Tuning a nanobody against SepF

A phenylalanine in a loop near the N terminus is the only aromatic residue at this site on SepF, a cell division protein from a Micrarchaeota archaeon. Much of the rest is leucine, isoleucine and lysine, spread over helix, strands and loops.

Target sequence: MGLLDKIFGKSEKSESPDLSDIMESEGDVVNPPADFYVKRVDLRNEGDGDLAVKELVEKNIIILNVLPLTKQPNRLKGIIAKLKNHATKTNGDIALLSQSMILLTPANVKIVKTKKKQSGTVIS

Starting nanobody: EVQLVESGGRLVRTGGSLRLSCAASGRTSSLKMMGWFRQAPGKEREVVAAIHVVVDLEWHADFVKGRFTISRDNAKNTVYLQMNSLKPEDTAVYYCAANPILNDPEEADYWGQGTQVTVSS

Backbone model:
Amino acid sequence: MGLLDKIFGKSEKSESPDLSDIMESEGDVVNPPADFYVKRVDLRNEGDGDLAVKELVEKNIIILNVLPLTKQPNRLKGIIAKLKNHATKTNGDIALLSQSMILLTPANVKIVKTKKKQSGTVIS
Amino acid sequence: EVQLVESGGRLVRTGGSLRLSCAASGRTSSLKMMGWFRQAPGKEREVVAAIHVVVDLEWHADFVKGRFTISRDNAKNTVYLQMNSLKPEDTAVYYCAANPILNDPEEADYWGQGTQVTVSS
């Protein structure tokens, strides 16, 4: 008859479904794990500029689309001036990619456009 | 509606420096980008540098990085190209362009007439 090993009749909730549920309820796709992300931000207003700064603080790289503010140049200039200042203070970087796209990098990430040109080695 | 006038092209020695200017006039409120292109004899036109005149962000082609710098006078509709450490390969006609498309050397709203830069050994 020696069976009752119900020492600890109540065990803690061993399941942690909350985190799993939260992740699965995030919609169809969860971003793959990564050290950094590249994210696009469409710049419609000052709040989107603040979002870009938040992402840079979180070490993400931002591709900023400025098309929505093309017809509001004073507003665009003010937002970009703040982003330039942030890049300077954090030793990040900011550069044009195109007529409407700006690349923003977080602290200590520099923008380089390097091509490996091995064919046709220059012979002077 | 917009007119672009380049100036400053001349003969310089290898290793020399030169500053090009491009003055824009007319309906300049429509300008968003200004840029410098160049075309050497027998070669395709290529973009050298550009600046977004609203946000003052610059772009430079890889082949001139560290040697050429585009800049703008905030009080004027004038852009500059400072050219240092010049090489014979930099010999070309340099064109100012308004609202260029960086990946398409044939597309811009307005073009200047060009200024010749010649680099001698």

Every structure and every change in binding below is computed, and none is measured. Numbering runs sequentially along each chain, with no antibody scheme. Mutations are always in the binder, and each design is compared with the baseline, meaning the best design up to that point.

1. A quick pass on V54I/E58P: it seems to help predicted binding a great deal. The starting nanobody has no reliable placement on the target, whereas this one settles with I54 of CDR2 against target P73 and L76 on the helix, and with P58 grazing target L96. Isoleucine adds a carbon that may reach the nonpolar helix surface better, while proline removes a charge and stiffens the backbone. Either could be responsible, and both enter the baseline.

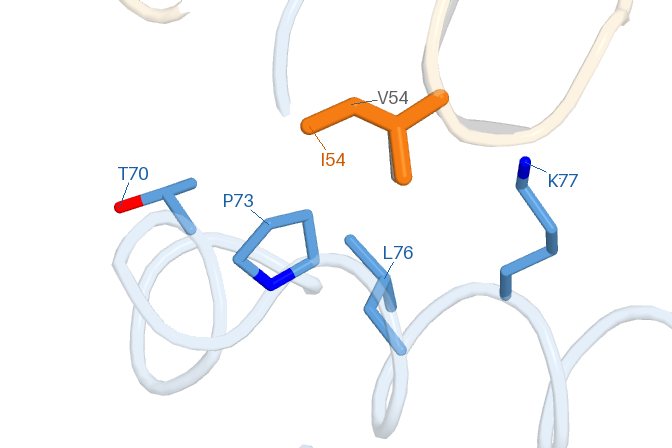
V54I with target T70, P73, L76 and K77, the old binder laid onto the new pose; in close-ups the old side chain is gray, the new one orange and the target's residues blue. The close-ups each come from a single predicted structure, whose polar contacts are dashed; some don't hold up in repeat predictions, and the text doesn't count them.

2. Per the prediction, D56S/P58S appears to compromise binding severely. In the baseline, these CDR2 residues make only light contact, D56 with target K84 and P58 with target L96, yet with two serines the binder has no convincing pose. Losing a negative charge near a lysine may matter, as may losing the rigidity of proline. The baseline stays.

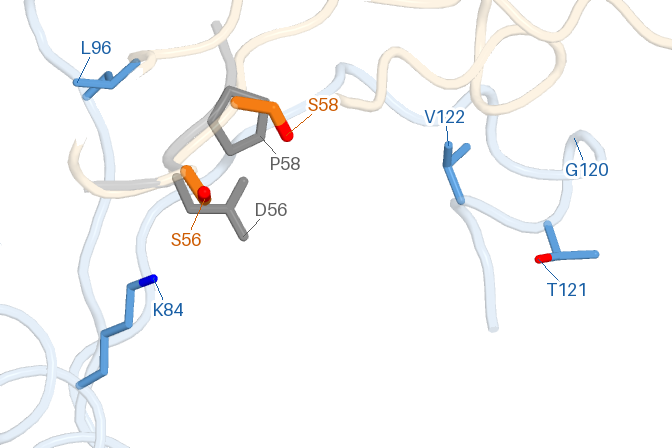
D56S/P58S, shown with target K84, L96, G120, T121 and V122.

3. With P100L/P105T introduced, the predicted affinity for the target rises. Binder position 100 in CDR3 just brushes target Q99 as either proline or leucine, and position 105 has no lasting target contact before or after, so the contacts do not explain the gain. Removing two prolines might let the loop take a more suitable shape. Both mutations are carried forward.

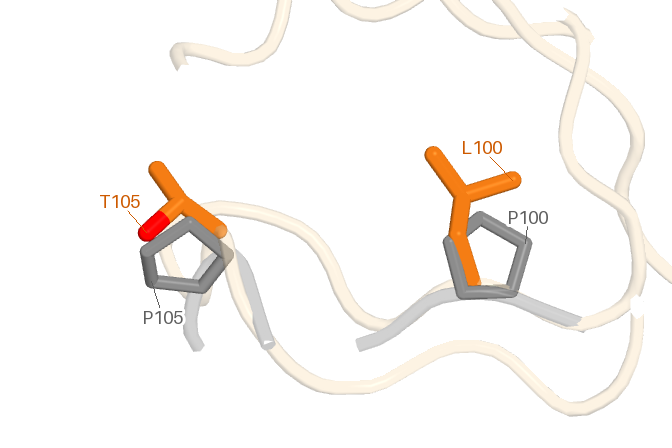
P100L/P105T, with no target residue near enough to be drawn.

4. Modelled binding with H52W/D56Y worsens sharply. Binder H52 in CDR2 rests against target L96 on a strand, and D56 lies at the edge of target K84. With two large aromatics in their place, no dependable pose emerges. Crowding is a reasonable guess, though the blame cannot be split between them, and the pair is dropped.

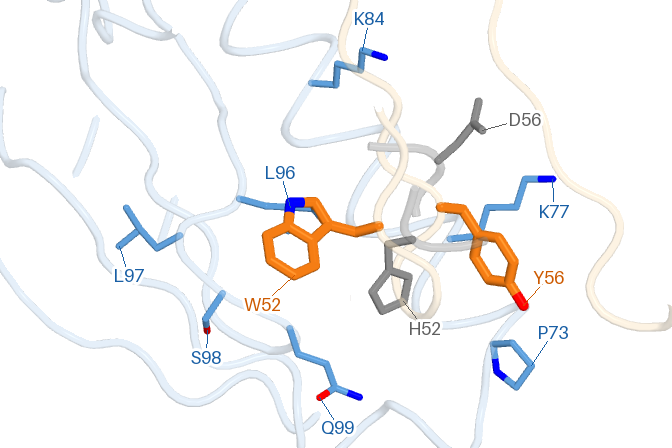
H52W/D56Y, shown with target residues including K77, K84, L96 and Q99.

5. The sequence containing H52L/L102D is predicted to bind much more loosely. L52 still lies against target L96, but CDR3 position 102 trades packing on target S98 for a faint contact with target K71. The pose shifts, bringing binder W59 onto target L96 and binder I101 onto target K71 and P73. New contacts evidently do not guarantee a better interface. This design cannot separate the two mutations, and the baseline stands.

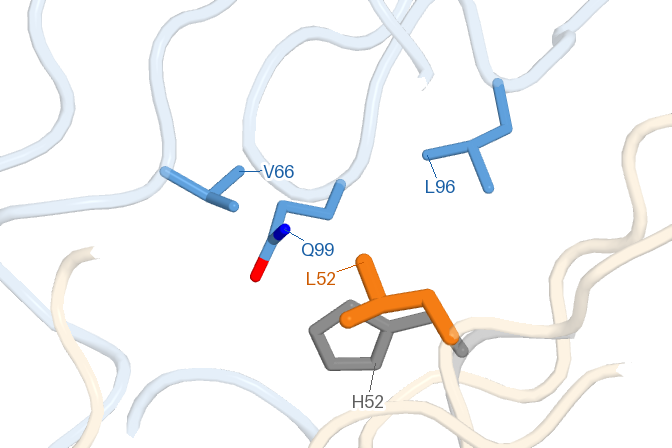
H52L with target V66, L96 and Q99, the old binder laid onto the new pose.

6. H52F/L57T leaves the binder's modelled hold on the target far looser than the baseline's. Before the change, H52 meets target L96, while L57, also in CDR2, nestles among target K84, I94 and I102. Afterward the binder cannot be placed with confidence. Phenylalanine lacks the hydrogen-bonding nitrogens of histidine, and threonine offers less nonpolar surface than leucine, so either could contribute. Neither is kept.

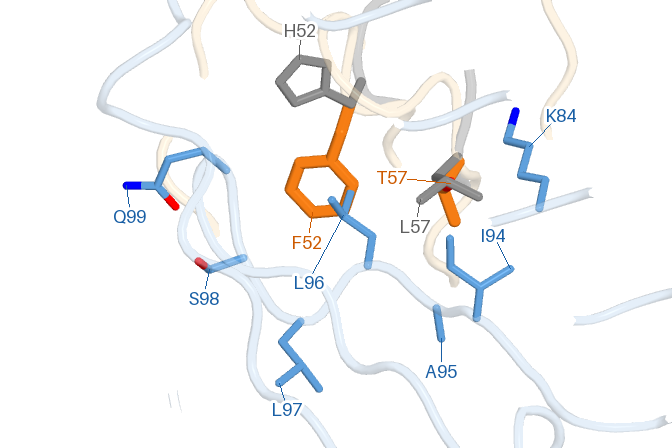
H52F/L57T laid onto the earlier design's pose, with target residues including K84, I94, L96 and Q99.

7. A quick look at I54R: it seems to hurt predicted binding badly. I54 sits against target P73 and L76, and the arginine version finds no reliable pose. As this is a single mutation, the loss belongs to position 54. A long, charged side chain probably suits that nonpolar patch poorly, and nearby target K77 may repel it. Isoleucine stays.

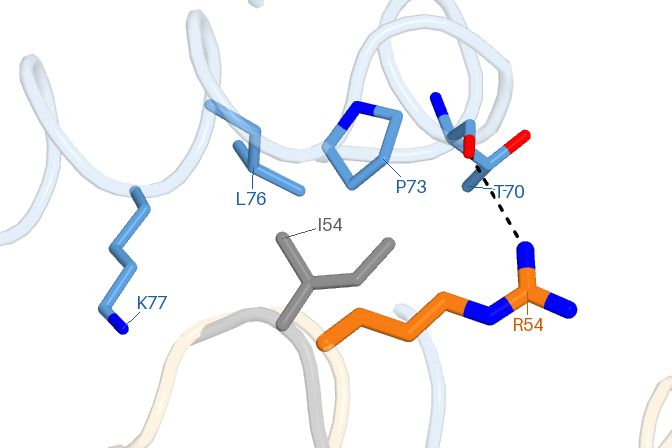
I54R, shown with target T70, P73, L76 and K77.

8. Per the calculation, H52L/I101N appears to weaken binding greatly. The baseline has H52 against target L96 and I101 of CDR3 skimming target Q99, while the variant has no settled placement. Every design that replaces H52 has so far fared badly, which casts suspicion on that change, but making position 101 polar could carry its own cost. The baseline is unchanged.

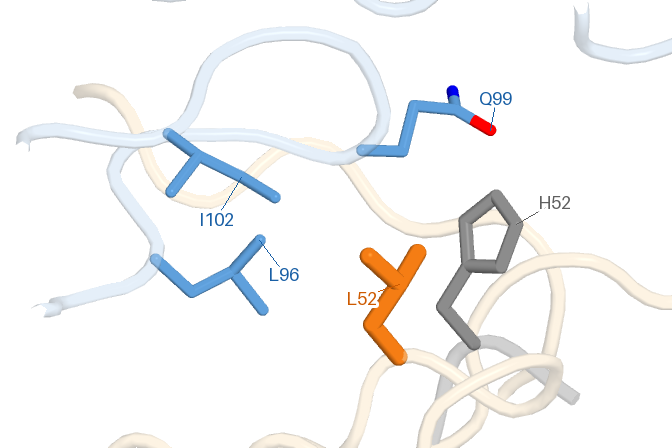
H52L, shown with target L96, Q99 and I102.

9. With L57F introduced, computed affinity falls steeply. Leucine fits between target K84 on the helix and target I94 and I102 on the strands, and phenylalanine leaves the binder without a trustworthy pose. Both side chains are hydrophobic, so the likely issue is shape: a broad, rigid ring may not fit where a smaller branched chain does. L57 is retained.

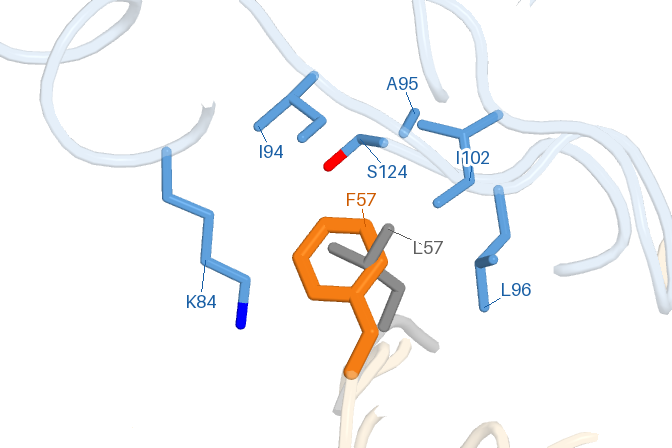
L57F, shown with target K84, I94, A95, L96, I102 and S124.

10. Predicted binding with M33Y worsens by a wide margin. M33 in CDR1 lies against target L96 and Q99, and no convincing complex forms with tyrosine. Methionine is slim and flexible, so it can presumably adapt to a space that cannot take a stiff ring with a polar tip. The mutation is discarded.

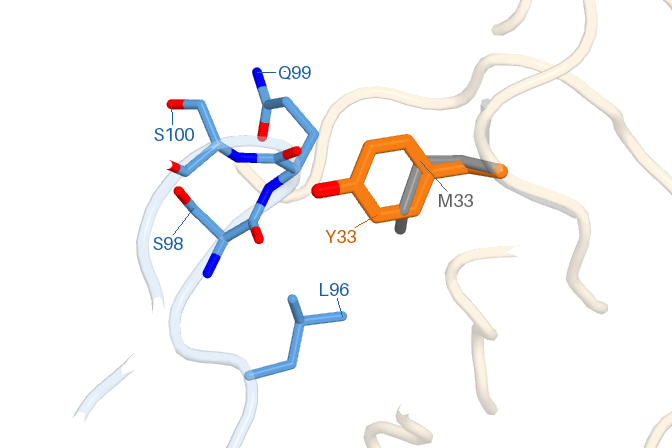
M33Y laid onto the earlier design's pose, with target L96, S98, Q99 and S100.

11. The sequence containing E106G is expected to bind more tightly. Neither glutamate nor glycine at this CDR3 position makes a persistent target contact here, so direct contacts offer no explanation. Glycine removes a charge and allows backbone angles that other residues disfavor, either of which could help the loop settle. E106G joins the baseline.

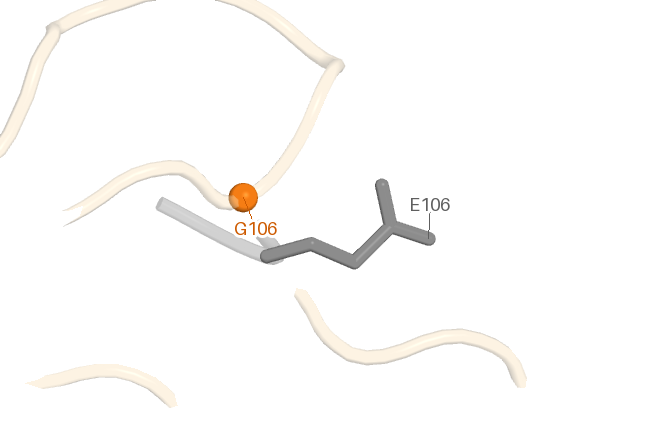
E106G, with no target residue close enough to be shown.

12. L100P/I101L leaves the predicted hold on the target looser than the baseline's. Restoring proline at binder position 100 removes a light touch on target Q99, and leucine at 101 only grazes that glutamine, where I101 packs against it in the current baseline. Over in CDR2, the backbone hydrogen bond from D56 to target K84 also disappears, suggesting that changes in one loop can affect how another sits. L100 and I101 remain.

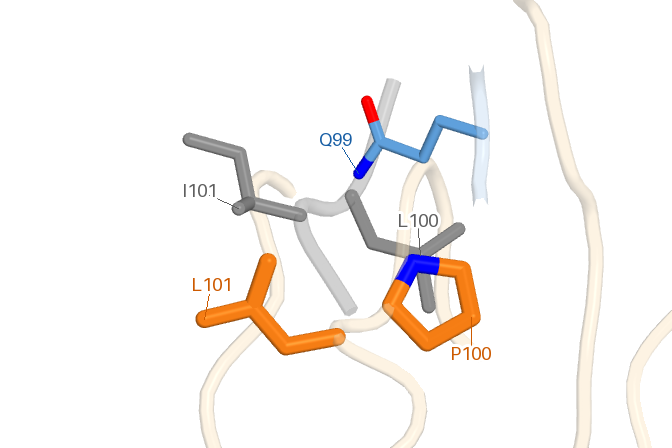
L100P/I101L, shown with target Q99.

13. A quick pass on H52N/E107I: it seems to hurt modelled binding heavily. N52 still packs against target L96, and CDR3 position 107 has no regular target contact as either residue, so the contacts leave the loss unexplained. Asparagine may be an incomplete substitute for the histidine ring, or isoleucine may disturb CDR3. The pair is not carried forward.

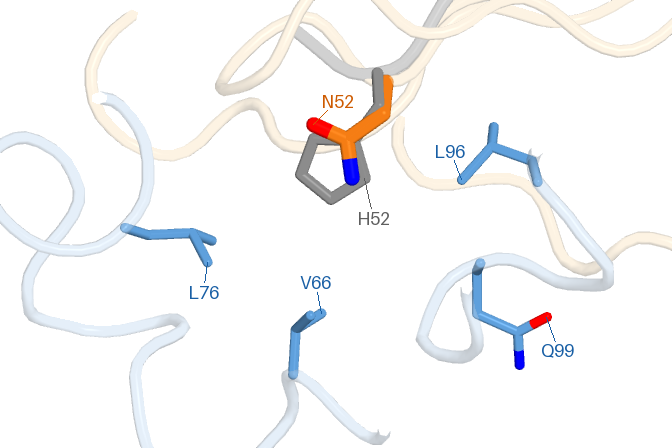
H52N, shown with target V66, L76, L96 and Q99.

14. Per the model, L57K appears to compromise binding severely. The packing of leucine against target K84, I94 and I102 gives way to an uncertain pose. Lysine would bring a positive charge beside two isoleucines and another lysine. Taken with the phenylalanine result and the paired threonine result, this suggests a spot that selects for both size and nonpolar character. The baseline keeps L57.

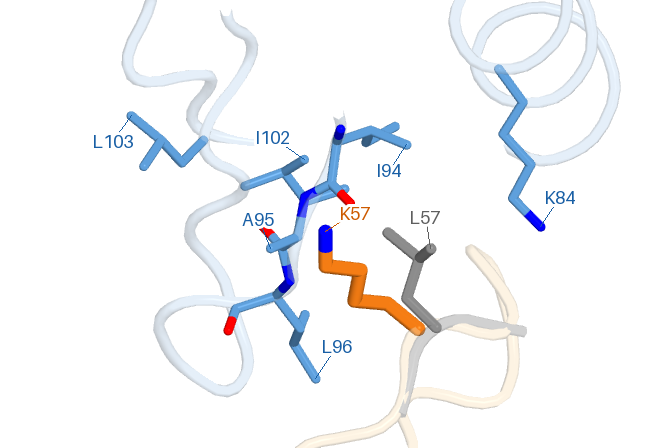
L57K laid onto the earlier design's pose, with target residues including K84, I94, L96 and I102.

15. With L102D introduced, predicted affinity rises. Binder position 102 gives up packing on target S98 and lightly touches target K71, where opposite charges may help. The pose also shifts: binder K32 leaves target T70 and hydrogen-bonds to target Q99, binder M33 leaves target L96 and gains target F8, and framework F37 meets target I7. The gain may owe more to this seating against the N-terminal loop than to the aspartate's own contact. L102D is kept. Its effect alone points to H52L as the problem in design 5, although that design also lacks E106G.

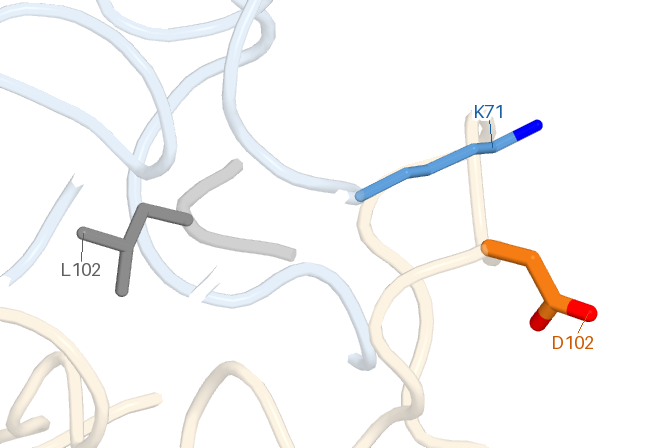
L102D with target K71, the old binder laid onto the new pose.

16. Computed binding with L57F, now on the updated baseline, worsens drastically. L57 still sits among target K84, I94 and I102 after the shift, and phenylalanine again leaves no reliable pose. The same result on two backgrounds strengthens the inference that the ring fits this spot poorly. The baseline stays.

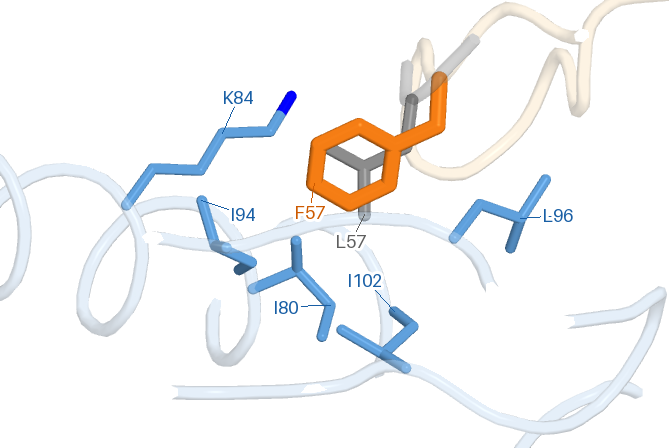
L57F, shown with target I80, K84, I94, L96 and I102.

The best overall is design 15, which carries V54I/E58P/P100L/L102D/P105T/E106G. It is predicted to bind far better than the start, with a confidently modelled interface.

Final sequence: EVQLVESGGRLVRTGGSLRLSCAASGRTSSLKMMGWFRQAPGKEREVVAAIHVIVDLPWHADFVKGRFTISRDNAKNTVYLQMNSLKPEDTAVYYCAANLIDNDTGEADYWGQGTQVTVSS

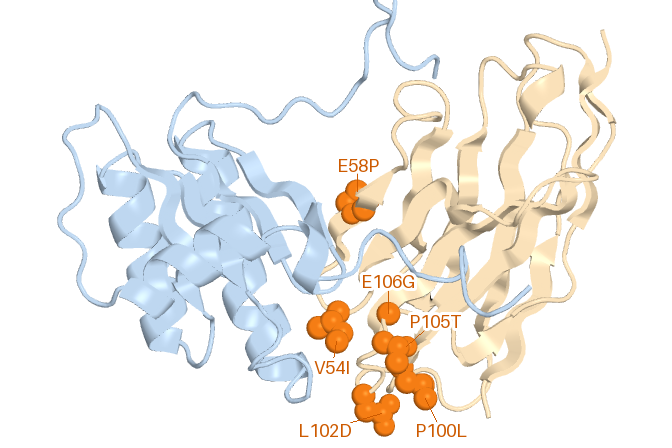
The whole final complex, with the target pale blue, the binder pale orange and the side chains that differ from the start as orange spheres.

So what does this target want? On its helix and strands, the predictions favor medium-sized aliphatic side chains in CDR2: I54 against target P73, L76 and K77, V55 against target L76 and I80, and L57 among target K84, I94 and I102. The binder backbone at 55 and 56 hydrogen-bonds to target K84. Histidine looks the safest choice at 52, where it both packs on target L96 and hydrogen-bonds to the backbone of target Q99, although it is never mutated alone.

In the final model, target F8 is surrounded by binder M33, F37, A50, A97, N99 and A108. Binder G106 and A108 form backbone-to-backbone hydrogen bonds with target F8 and K6 respectively, and target Q99 hydrogen-bonds with binder K32, N99 and the G106 backbone. Most of these binder positions are untested, but single mutations favor methionine over tyrosine at 33, aspartate over leucine at 102 and glycine over glutamate at 106. P58, L100 and T105 have support only from paired changes.

The predictions argue against a positive charge at 54 or 57, an aromatic ring at 33 or 57 and, less directly, replacing H52. They favor keeping the close-fitting side chains of CDR1 and CDR2 and making further adjustments in CDR3.